Engineer: The target is a PIG-L family deacetylase from the TACK group, possibly just one domain of the protein, and the binder is a 92-residue minibinder.

Target sequence: MDLSRVLVFVAHPDDEVIGCGGTIRKAVKQGGKVRVVVFNPGGKSVAETTDEAVGQATRLSELDRVSDFLGFDHESWNIAEISNRREVVRKVVSEIRSFKPTMILTHSPGDRHHLHAEVSSVVSEATWHATQLYYLDLGQPWTPSAIYYFEVWDLFLQPSAIVNISDYMDDKVAAMKLYASQVEVFPYILDYLRALGKVRGLPMGFSYGEAFMRSQALTETG

Starting binder: QPFSLDDFREILESLEALFEFLEDQWERAPHDDEDREFFARQLQRLVQLFLSYYDGSRFPGRSEEFQELADEYRDYLERYFKRHGIDDFDFR

Computed backbone of the complex, before any changes:
Amino acid sequence: MDLSRVLVFVAHPDDEVIGCGGTIRKAVKQGGKVRVVVFNPGGKSVAETTDEAVGQATRLSELDRVSDFLGFDHESWNIAEISNRREVVRKVVSEIRSFKPTMILTHSPGDRHHLHAEVSSVVSEATWHATQLYYLDLGQPWTPSAIYYFEVWDLFLQPSAIVNISDYMDDKVAAMKLYASQVEVFPYILDYLRALGKVRGLPMGFSYGEAFMRSQALTETG
Amino acid sequence: QPFSLDDFREILESLEALFEFLEDQWERAPHDDEDREFFARQLQRLVQLFLSYYDGSRFPGRSEEFQELADEYRDYLERYFKRHGIDDFDFR
Repeated sequence: MDLSRVLVFVAHPDDEVIGCGGTIRKAVKQGGKVRVVVFNPGGKSVAETTDEAVGQATRLSELDRVSDFLGFDHESWNIAEISNRREVVRKVVSEIRSFKPTMILTHSPGDRHHLHAEVSSVVSEATWHATQLYYLDLGQPWTPSAIYYFEVWDLFLQPSAIVNISDYMDDKVAAMKLYASQVEVFPYILDYLRALGKVRGLPMGFSYGEAFMRSQALTETG
Repeated sequence: QPFSLDDFREILESLEALFEFLEDQWERAPHDDEDREFFARQLQRLVQLFLSYYDGSRFPGRSEEFQELADEYRDYLERYFKRHGIDDFDFR
């Protein structure tokens, strides 16, 4: 995986840490550039008594702190539901052509959460369009080296890549702790992240890994 | 090549932690048929990961210690799946 310019598309703040927080930190520490695009910073996953606007502000504040800690740039789109697919596809094309990623990371299409699967679908379609000689108002064509899916809730039997994050696992956990609203809702999330890291790393001969599945979308774009 | 007994123990303990997390998610959410199928698929994938390590393609010459540890984990999974009504599982 070429980590020199990594563009991450996620549905919610924290998905980037859960799915690829160690890989993000590794890329940054190796002198790479990382940009995270969040579709929906929404507050519905904060405690039930918190109204949505307060929850959203909390999630955005946490995202800012995580971005400073791990060293990535970010933008939030406030898209809770993809009601105009063409408009969202064009936004993603614009991001790809502007940032010029070597690598795109996003949700698995098999993920249970509806927005995760929709983000996966839109990113795959938009990446195809980004390579083409149209939509030139959105910038010049750009072809990333690959799209990889990360593991949030959809676990891969035979991942196509495992990144060694042994030196970055503590940073991944520390970043997840900065999402205090989410740790409150998911009290075992930190243990989960370490456990998944070991399950992926130890069979490869290192302490912690992050698993990815290569998308087939770009095999049609070349 | 083959990883140590300590590595194997850590992998099994980590798989147990993943099952406990999925159980917590299961207990906290309302369940419909799609949620139940998704949860069952993740548990089945974790068992398949266990079987890939247990099968011994990575531990030539399984010892009694490896077998005991693997059997304890299989017993844990059987109790776990009975608790969740998942009974179409094969550990072979």

What does the site look like?

Analyst: A largely hydrophobic helical stretch of the target, including Tyr192, Ala195, Val199 and Leu202, lies against the binder's first helix. Target loops carrying Arg112, Trp153, Asp154, Leu155 and Leu157 meet its second helix. Nothing here is measured: the structures and all effects on binding are a model's predictions.

Engineer: Each trial starts from the best design so far, the incumbent. What does R45K do? Binder Arg45 forms a salt bridge with target Asp154 and a hydrogen bond to the Leu155 backbone.

Analyst: It is predicted to strengthen binding, so it enters the incumbent. Lys45 keeps those polar links and also lies against target Leu155 and Leu157. The slimmer lysine probably lets its carbon chain settle on the leucines while still delivering a positive charge.

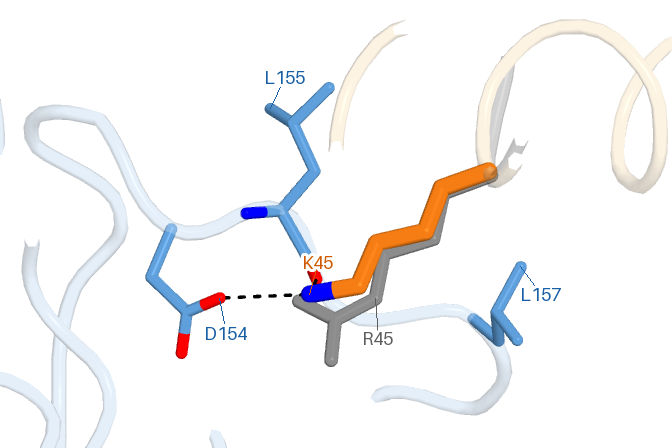
R45K beside target Asp154, Leu155 and Leu157, with the old side chain gray, the new one orange and target residues blue. Throughout, dashed lines are the polar contacts of just the one model drawn; the text follows the consensus of the predictions, so the two can differ.

Engineer: What about Q1H? Binder Gln1, in the opening loop, has no lasting hold on the target.

Analyst: Predicted binding is about the same, and the incumbent stands. His1 reaches target Met204, but a contact from a presumably mobile chain end may be worth little.

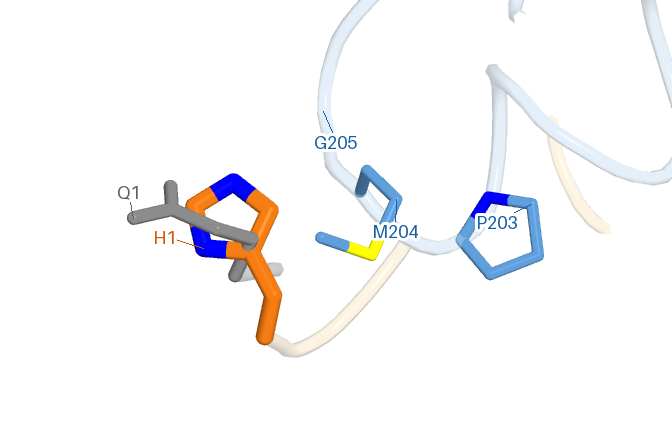
Q1H near target Pro203, Met204 and Gly205.

Engineer: Take D7E, I11A, F39L and K45L together. Binder Asp7 grazes target Leu202, Ile11 rests on Leu202 and Pro203, Phe39 brushes Arg112, and Lys45 has the links just described.

Analyst: The set is predicted to weaken binding greatly and is dropped. Glu7 still grazes Leu202, Ala11 only skims Lys198 and Leu202, and Leu39 leaves Arg112. Leu45 keeps the leucine contacts but cannot make the salt bridge or hydrogen bond. Lost hydrophobic bulk at 11 and lost charge at 45 are plausible causes, though neither is isolated.

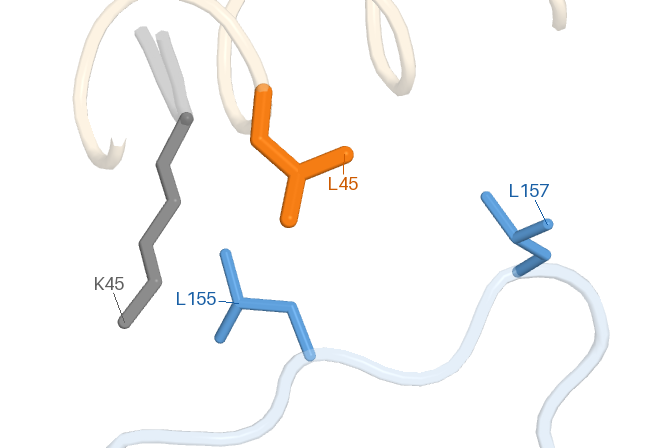
K45L with target Leu155 and Leu157, the old binder overlaid on the new pose.

Engineer: And D35E? Binder Asp35, on the second helix, makes a salt bridge with target Arg112.

Analyst: No real change in binding is predicted, so Asp35 stays. Glu35 keeps the bridge and adds some packing against Arg112. Either acid length seems to serve this flexible partner.

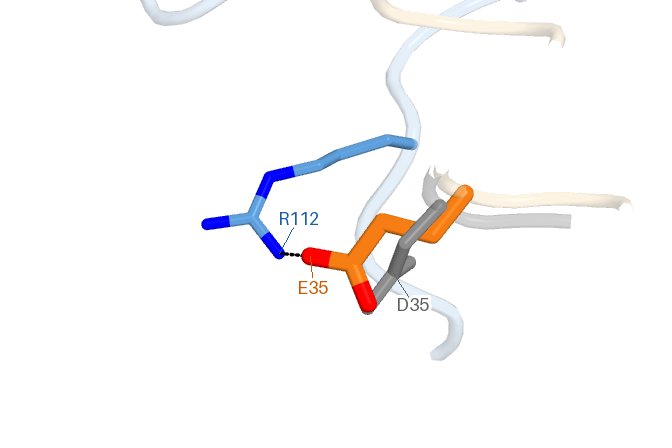
D35E next to target Arg112.

Engineer: How do L22M and Y76F fare together? Binder Leu22 touches target Tyr192, while Tyr76, on the third helix, is out of contact.

Analyst: The pair is predicted to strengthen binding and is carried forward. Met22 touches both Tyr192 and Leu155, while Phe76 stays off the target. Binder Gln42 also gains a hydrogen bond to target Asp154, though Phe21 loses target Ile189. Methionine's flexible reach may help join the target's helix and loop surfaces, but the credit cannot be divided between the swaps.

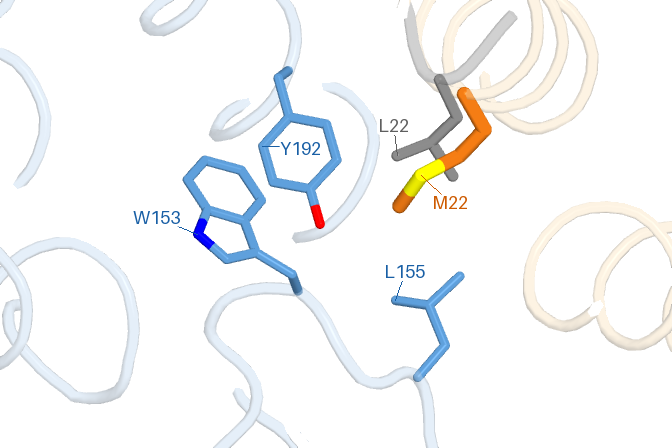
L22M among target Trp153, Leu155 and Tyr192.

Engineer: What happens with F38W? Binder Phe38 nestles against target Asp111, Arg112, Trp153 and Asp154.

Analyst: This swap is predicted to weaken binding, so Phe38 remains. Trp38 keeps Arg112 and Trp153 but loses the aspartates. Despite small gains elsewhere, binder Met22 comes off Tyr192 and Phe39 off Arg112. The larger ring probably fits poorly between these loops and disturbs its neighbours.

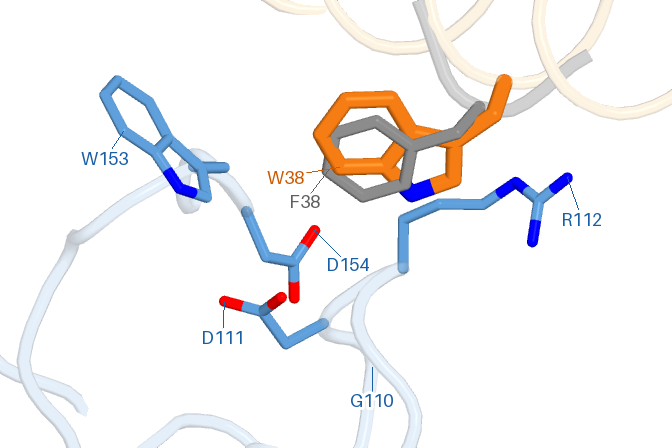
F38W with target Gly110, Asp111, Arg112, Trp153 and Asp154.

Engineer: Consider Q48V, where binder Gln48 leans on target Leu157.

Analyst: Binding is expected to stay roughly level, and the swap is not kept. Val48 also touches Leu157, suggesting that this contact does not need the glutamine's amide.

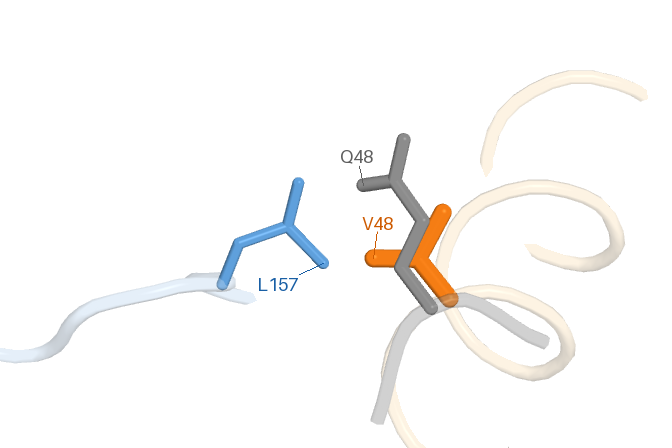
Q48V beside target Leu157.

Engineer: And L49M? Binder Leu49 makes no consistent contact with the target.

Analyst: The prediction hardly moves, leaving the incumbent in place. Met49 reaches target Leu157, but binder Gln48 already touches that leucine, so further cover may add little.

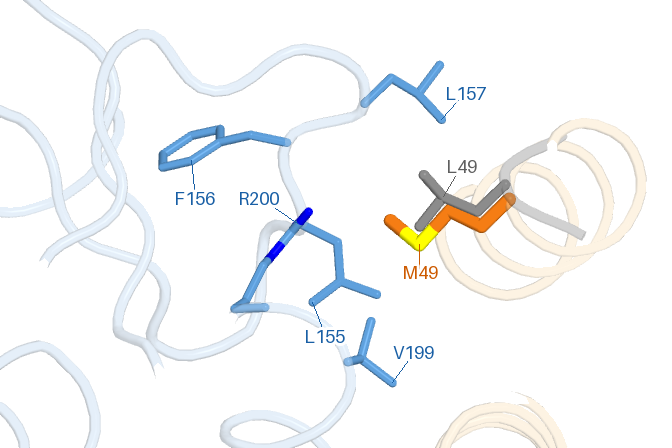
L49M near target Leu155, Phe156, Leu157, Val199 and Arg200.

Engineer: What of A17T? Binder Ala17, on the first helix, just brushes target Ala195.

Analyst: It leaves predicted binding essentially unchanged and is not adopted here. Thr17 sits against target Asp191 and Ala195. There is apparently room for a slightly larger side chain, without a clear reward.

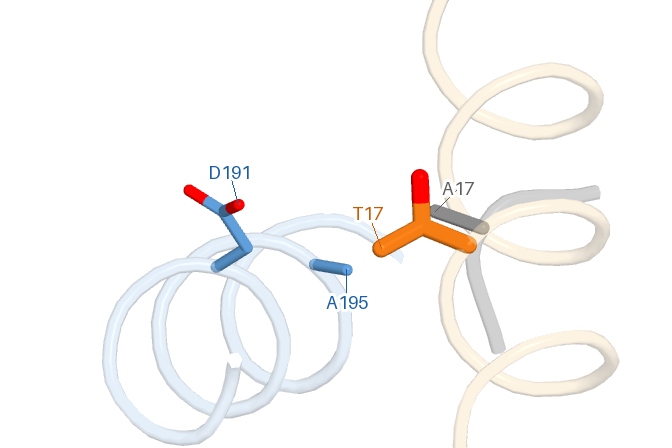
A17T facing target Asp191 and Ala195.

Engineer: How about P2V with L18Q? Binder Pro2 is off the target, and Leu18 sits among target Tyr192, Ala195, Leu196 and Val199.

Analyst: Together they are predicted to weaken binding sharply, and both are discarded. Val2 makes no contact. Gln18 touches Asp191 and Tyr192 and hydrogen bonds to the Asp191 backbone. The binder moves, pulling its Phe3 and Ile11 off target Pro203. A polar amide in that hydrophobic patch is the likelier cause, although the swaps come as a pair.

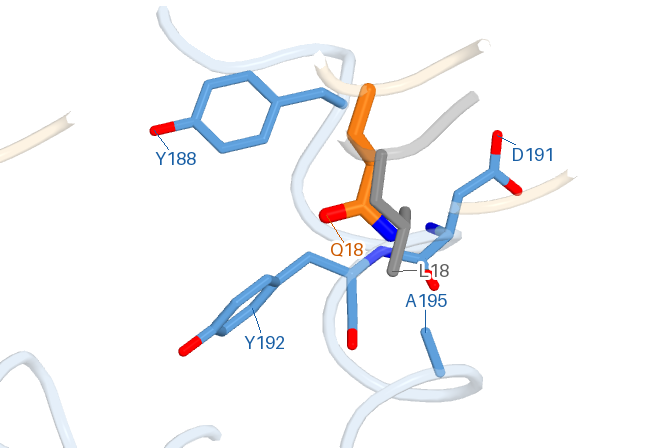
L18Q with target Tyr188, Asp191, Tyr192 and Ala195, the old binder overlaid on the new pose.

Engineer: What does E10Q do? Binder Glu10 forms a salt bridge with target Lys198.

Analyst: The effect on predicted binding is negligible, so Glu10 stays. Gln10 hydrogen bonds to the same lysine, which suggests that a neutral polar partner suffices.

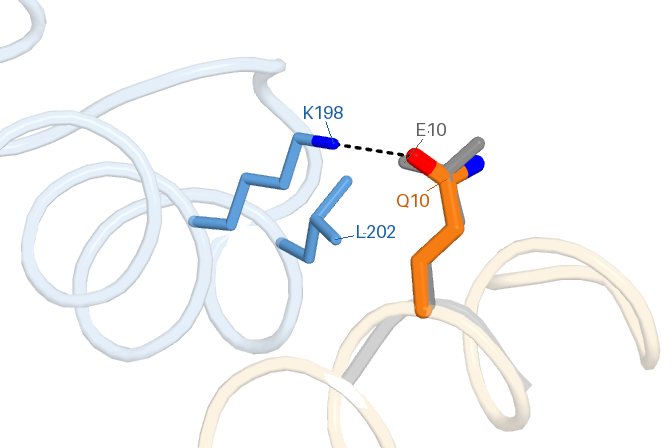
E10Q near target Lys198 and Leu202.

Engineer: Take F21Y, M22I, K45Y and L46G. Binder Phe21 meets target Trp153, Phe186 and Tyr192, and Met22 meets Leu155 and Tyr192. Lys45 holds Asp154 and Leu155, and Leu46 touches Leu155.

Analyst: The combination is predicted to weaken binding severely and is set aside. The model cannot place this binder reliably, so there are no new contacts to read. The swaps alter much of what surrounds Leu155, remove a charge and put glycine in a helix, any of which could contribute.

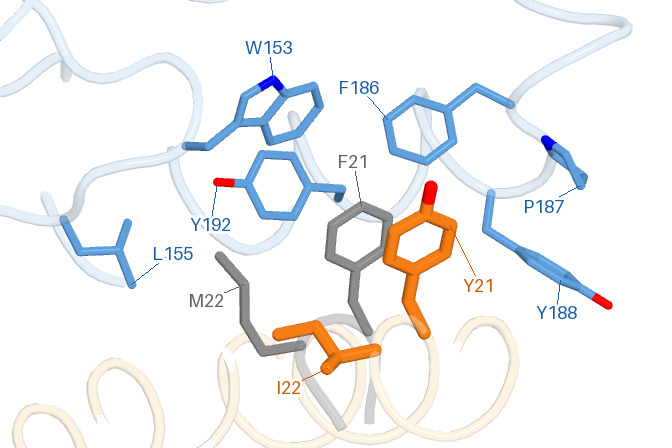
F21Y and M22I overlaid on the earlier design's pose, with target Trp153, Leu155, Phe186, Pro187, Tyr188 and Tyr192.

Engineer: And D35W with Q42R? Binder Asp35 pairs with target Arg112, while Gln42 hydrogen bonds to Asp154 and the Leu155 backbone.

Analyst: These are predicted to weaken binding by a wide margin, and the incumbent holds. No trustworthy arrangement of the complex emerges. Tryptophan cannot replace the salt bridge, and arginine may be too long for Gln42's place, but their effects are not separated.

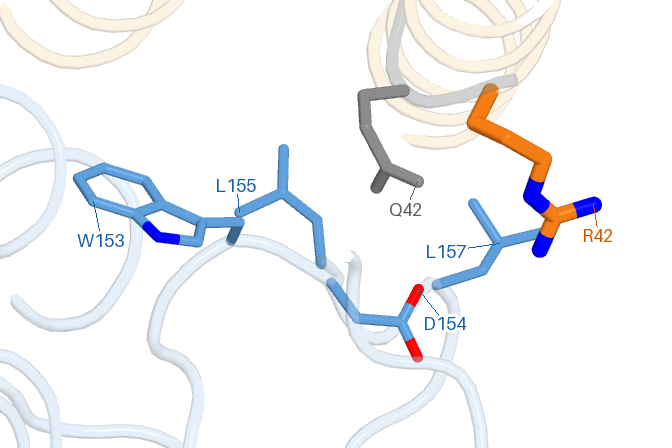
Q42R overlaid on the earlier design's pose, with target Trp153, Asp154, Leu155 and Leu157.

Engineer: What about P2R, A17T, Y80K and D88G? Binder Ala17 grazes target Ala195, while Pro2, Tyr80 and Asp88 have no regular target contact.

Analyst: The group is predicted to strengthen binding, and all of it joins the incumbent. Thr17 again meets Asp191 and Ala195, the others stay off the target, and binder Gln42 loses its bond to Asp154. Since A17T alone made no clear difference, the contacts do not explain the gain. The other swaps make the binder more positive and might affect its fold, but that is conjecture.

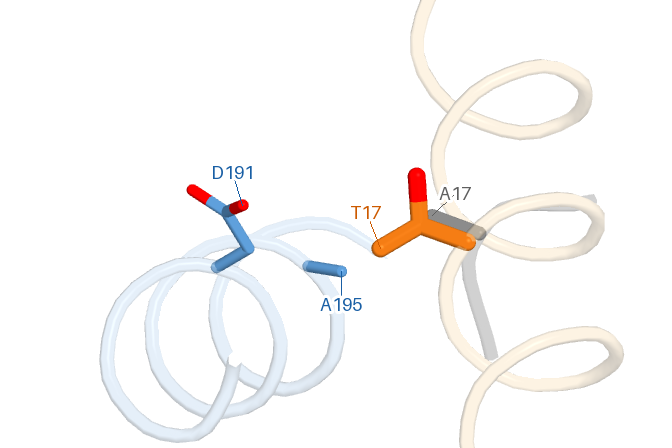
A17T alongside target Asp191 and Ala195.

Engineer: Consider E10S, S14V, L18N and F39Y. Binder Glu10 pairs with target Lys198, Ser14 rests on Ala195, Leu18 fills the patch from Tyr192 to Val199, and Phe39 lies against Arg112.

Analyst: This trial is predicted to weaken binding greatly, so none of it is kept. Ser10 loses Lys198, Val14 still touches Ala195, Asn18 retains only Tyr192, and Tyr39 merely skims Arg112. As with L18Q, a polar residue at 18 accompanies a large loss, which implicates that position without isolating it.

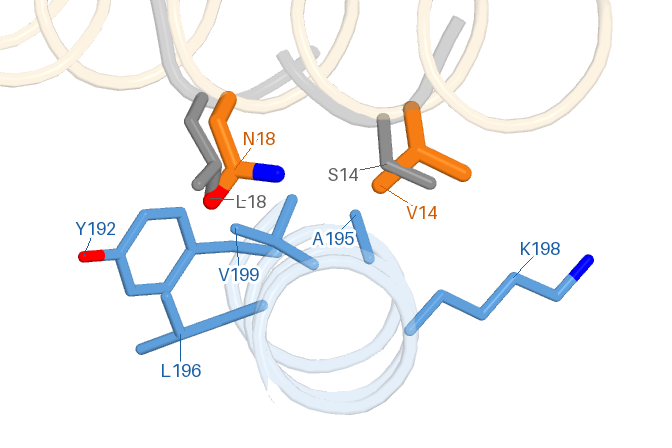
L18N and S14V with target Tyr192, Ala195, Leu196, Lys198 and Val199.

Engineer: And S14W by itself, replacing the binder serine that rests on target Ala195?

Analyst: It is predicted to weaken binding drastically, and Ser14 stays. Trp14 touches target Arg194, Ala195 and Lys198, so the longer contact list does not explain the loss. The helices may simply lie too close here to take such a large ring without strain.

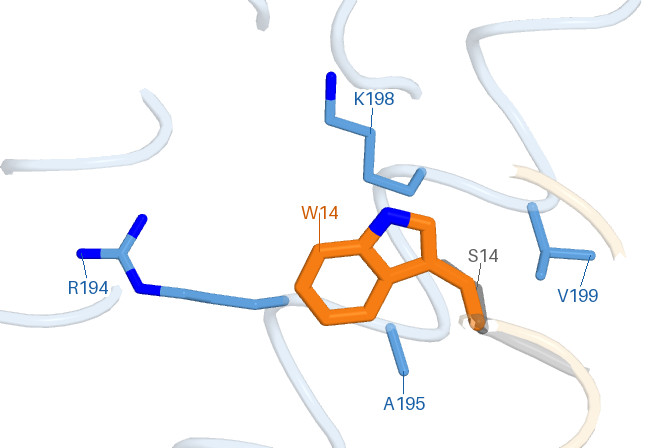
S14W against target Arg194, Ala195, Lys198 and Val199.

Engineer: Which design is best overall?

Analyst: The incumbent carrying P2R, A17T, L22M, R45K, Y76F, Y80K and D88G. It is predicted to bind far more strongly than the start, and its interface is modelled with confidence.

Final binder: QRFSLDDFREILESLETLFEFMEDQWERAPHDDEDREFFARQLQKLVQLFLSYYDGSRFPGRSEEFQELADEYRDFLERKFKRHGIDGFDFR

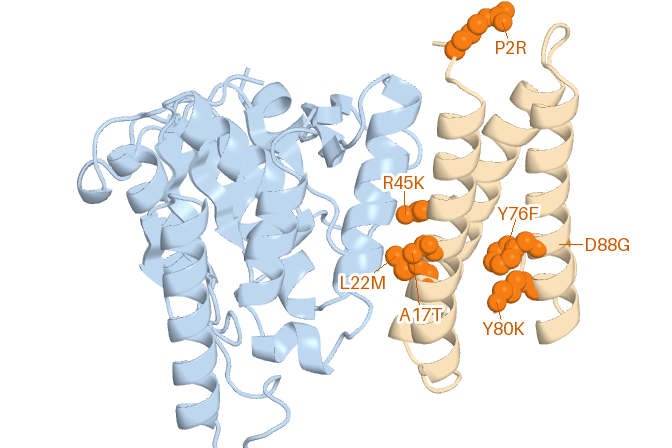
The whole final complex, with the target pale blue, the binder pale orange and side chains that differ from the start as orange spheres.

Engineer: So what does this target want from a binder?

Analyst: On the binder's first helix, the predictions favor hydrophobic side chains: Ile11 against target Leu202 and Pro203, Leu18 in the patch from Tyr192 to Val199, Phe21 among the aromatics, and Met22 spanning Leu155 and Tyr192. Position 14 suits a small residue, and 10 accepts an acid or an amide.

On the second helix, they favor an acid at 35 for target Arg112, phenylalanine at 38, and Gln42, Lys45 and Leu46 around target Asp154 and Leu155. Single swaps support lysine over arginine at 45 and argue against tryptophan at 14 or 38. Combined swaps, less conclusively, argue against a polar residue at 18, shrinking Ile11, or removing the charge at 35 or 45. Extra contacts at 1, 17 or 49 bring no clear predicted gain on their own.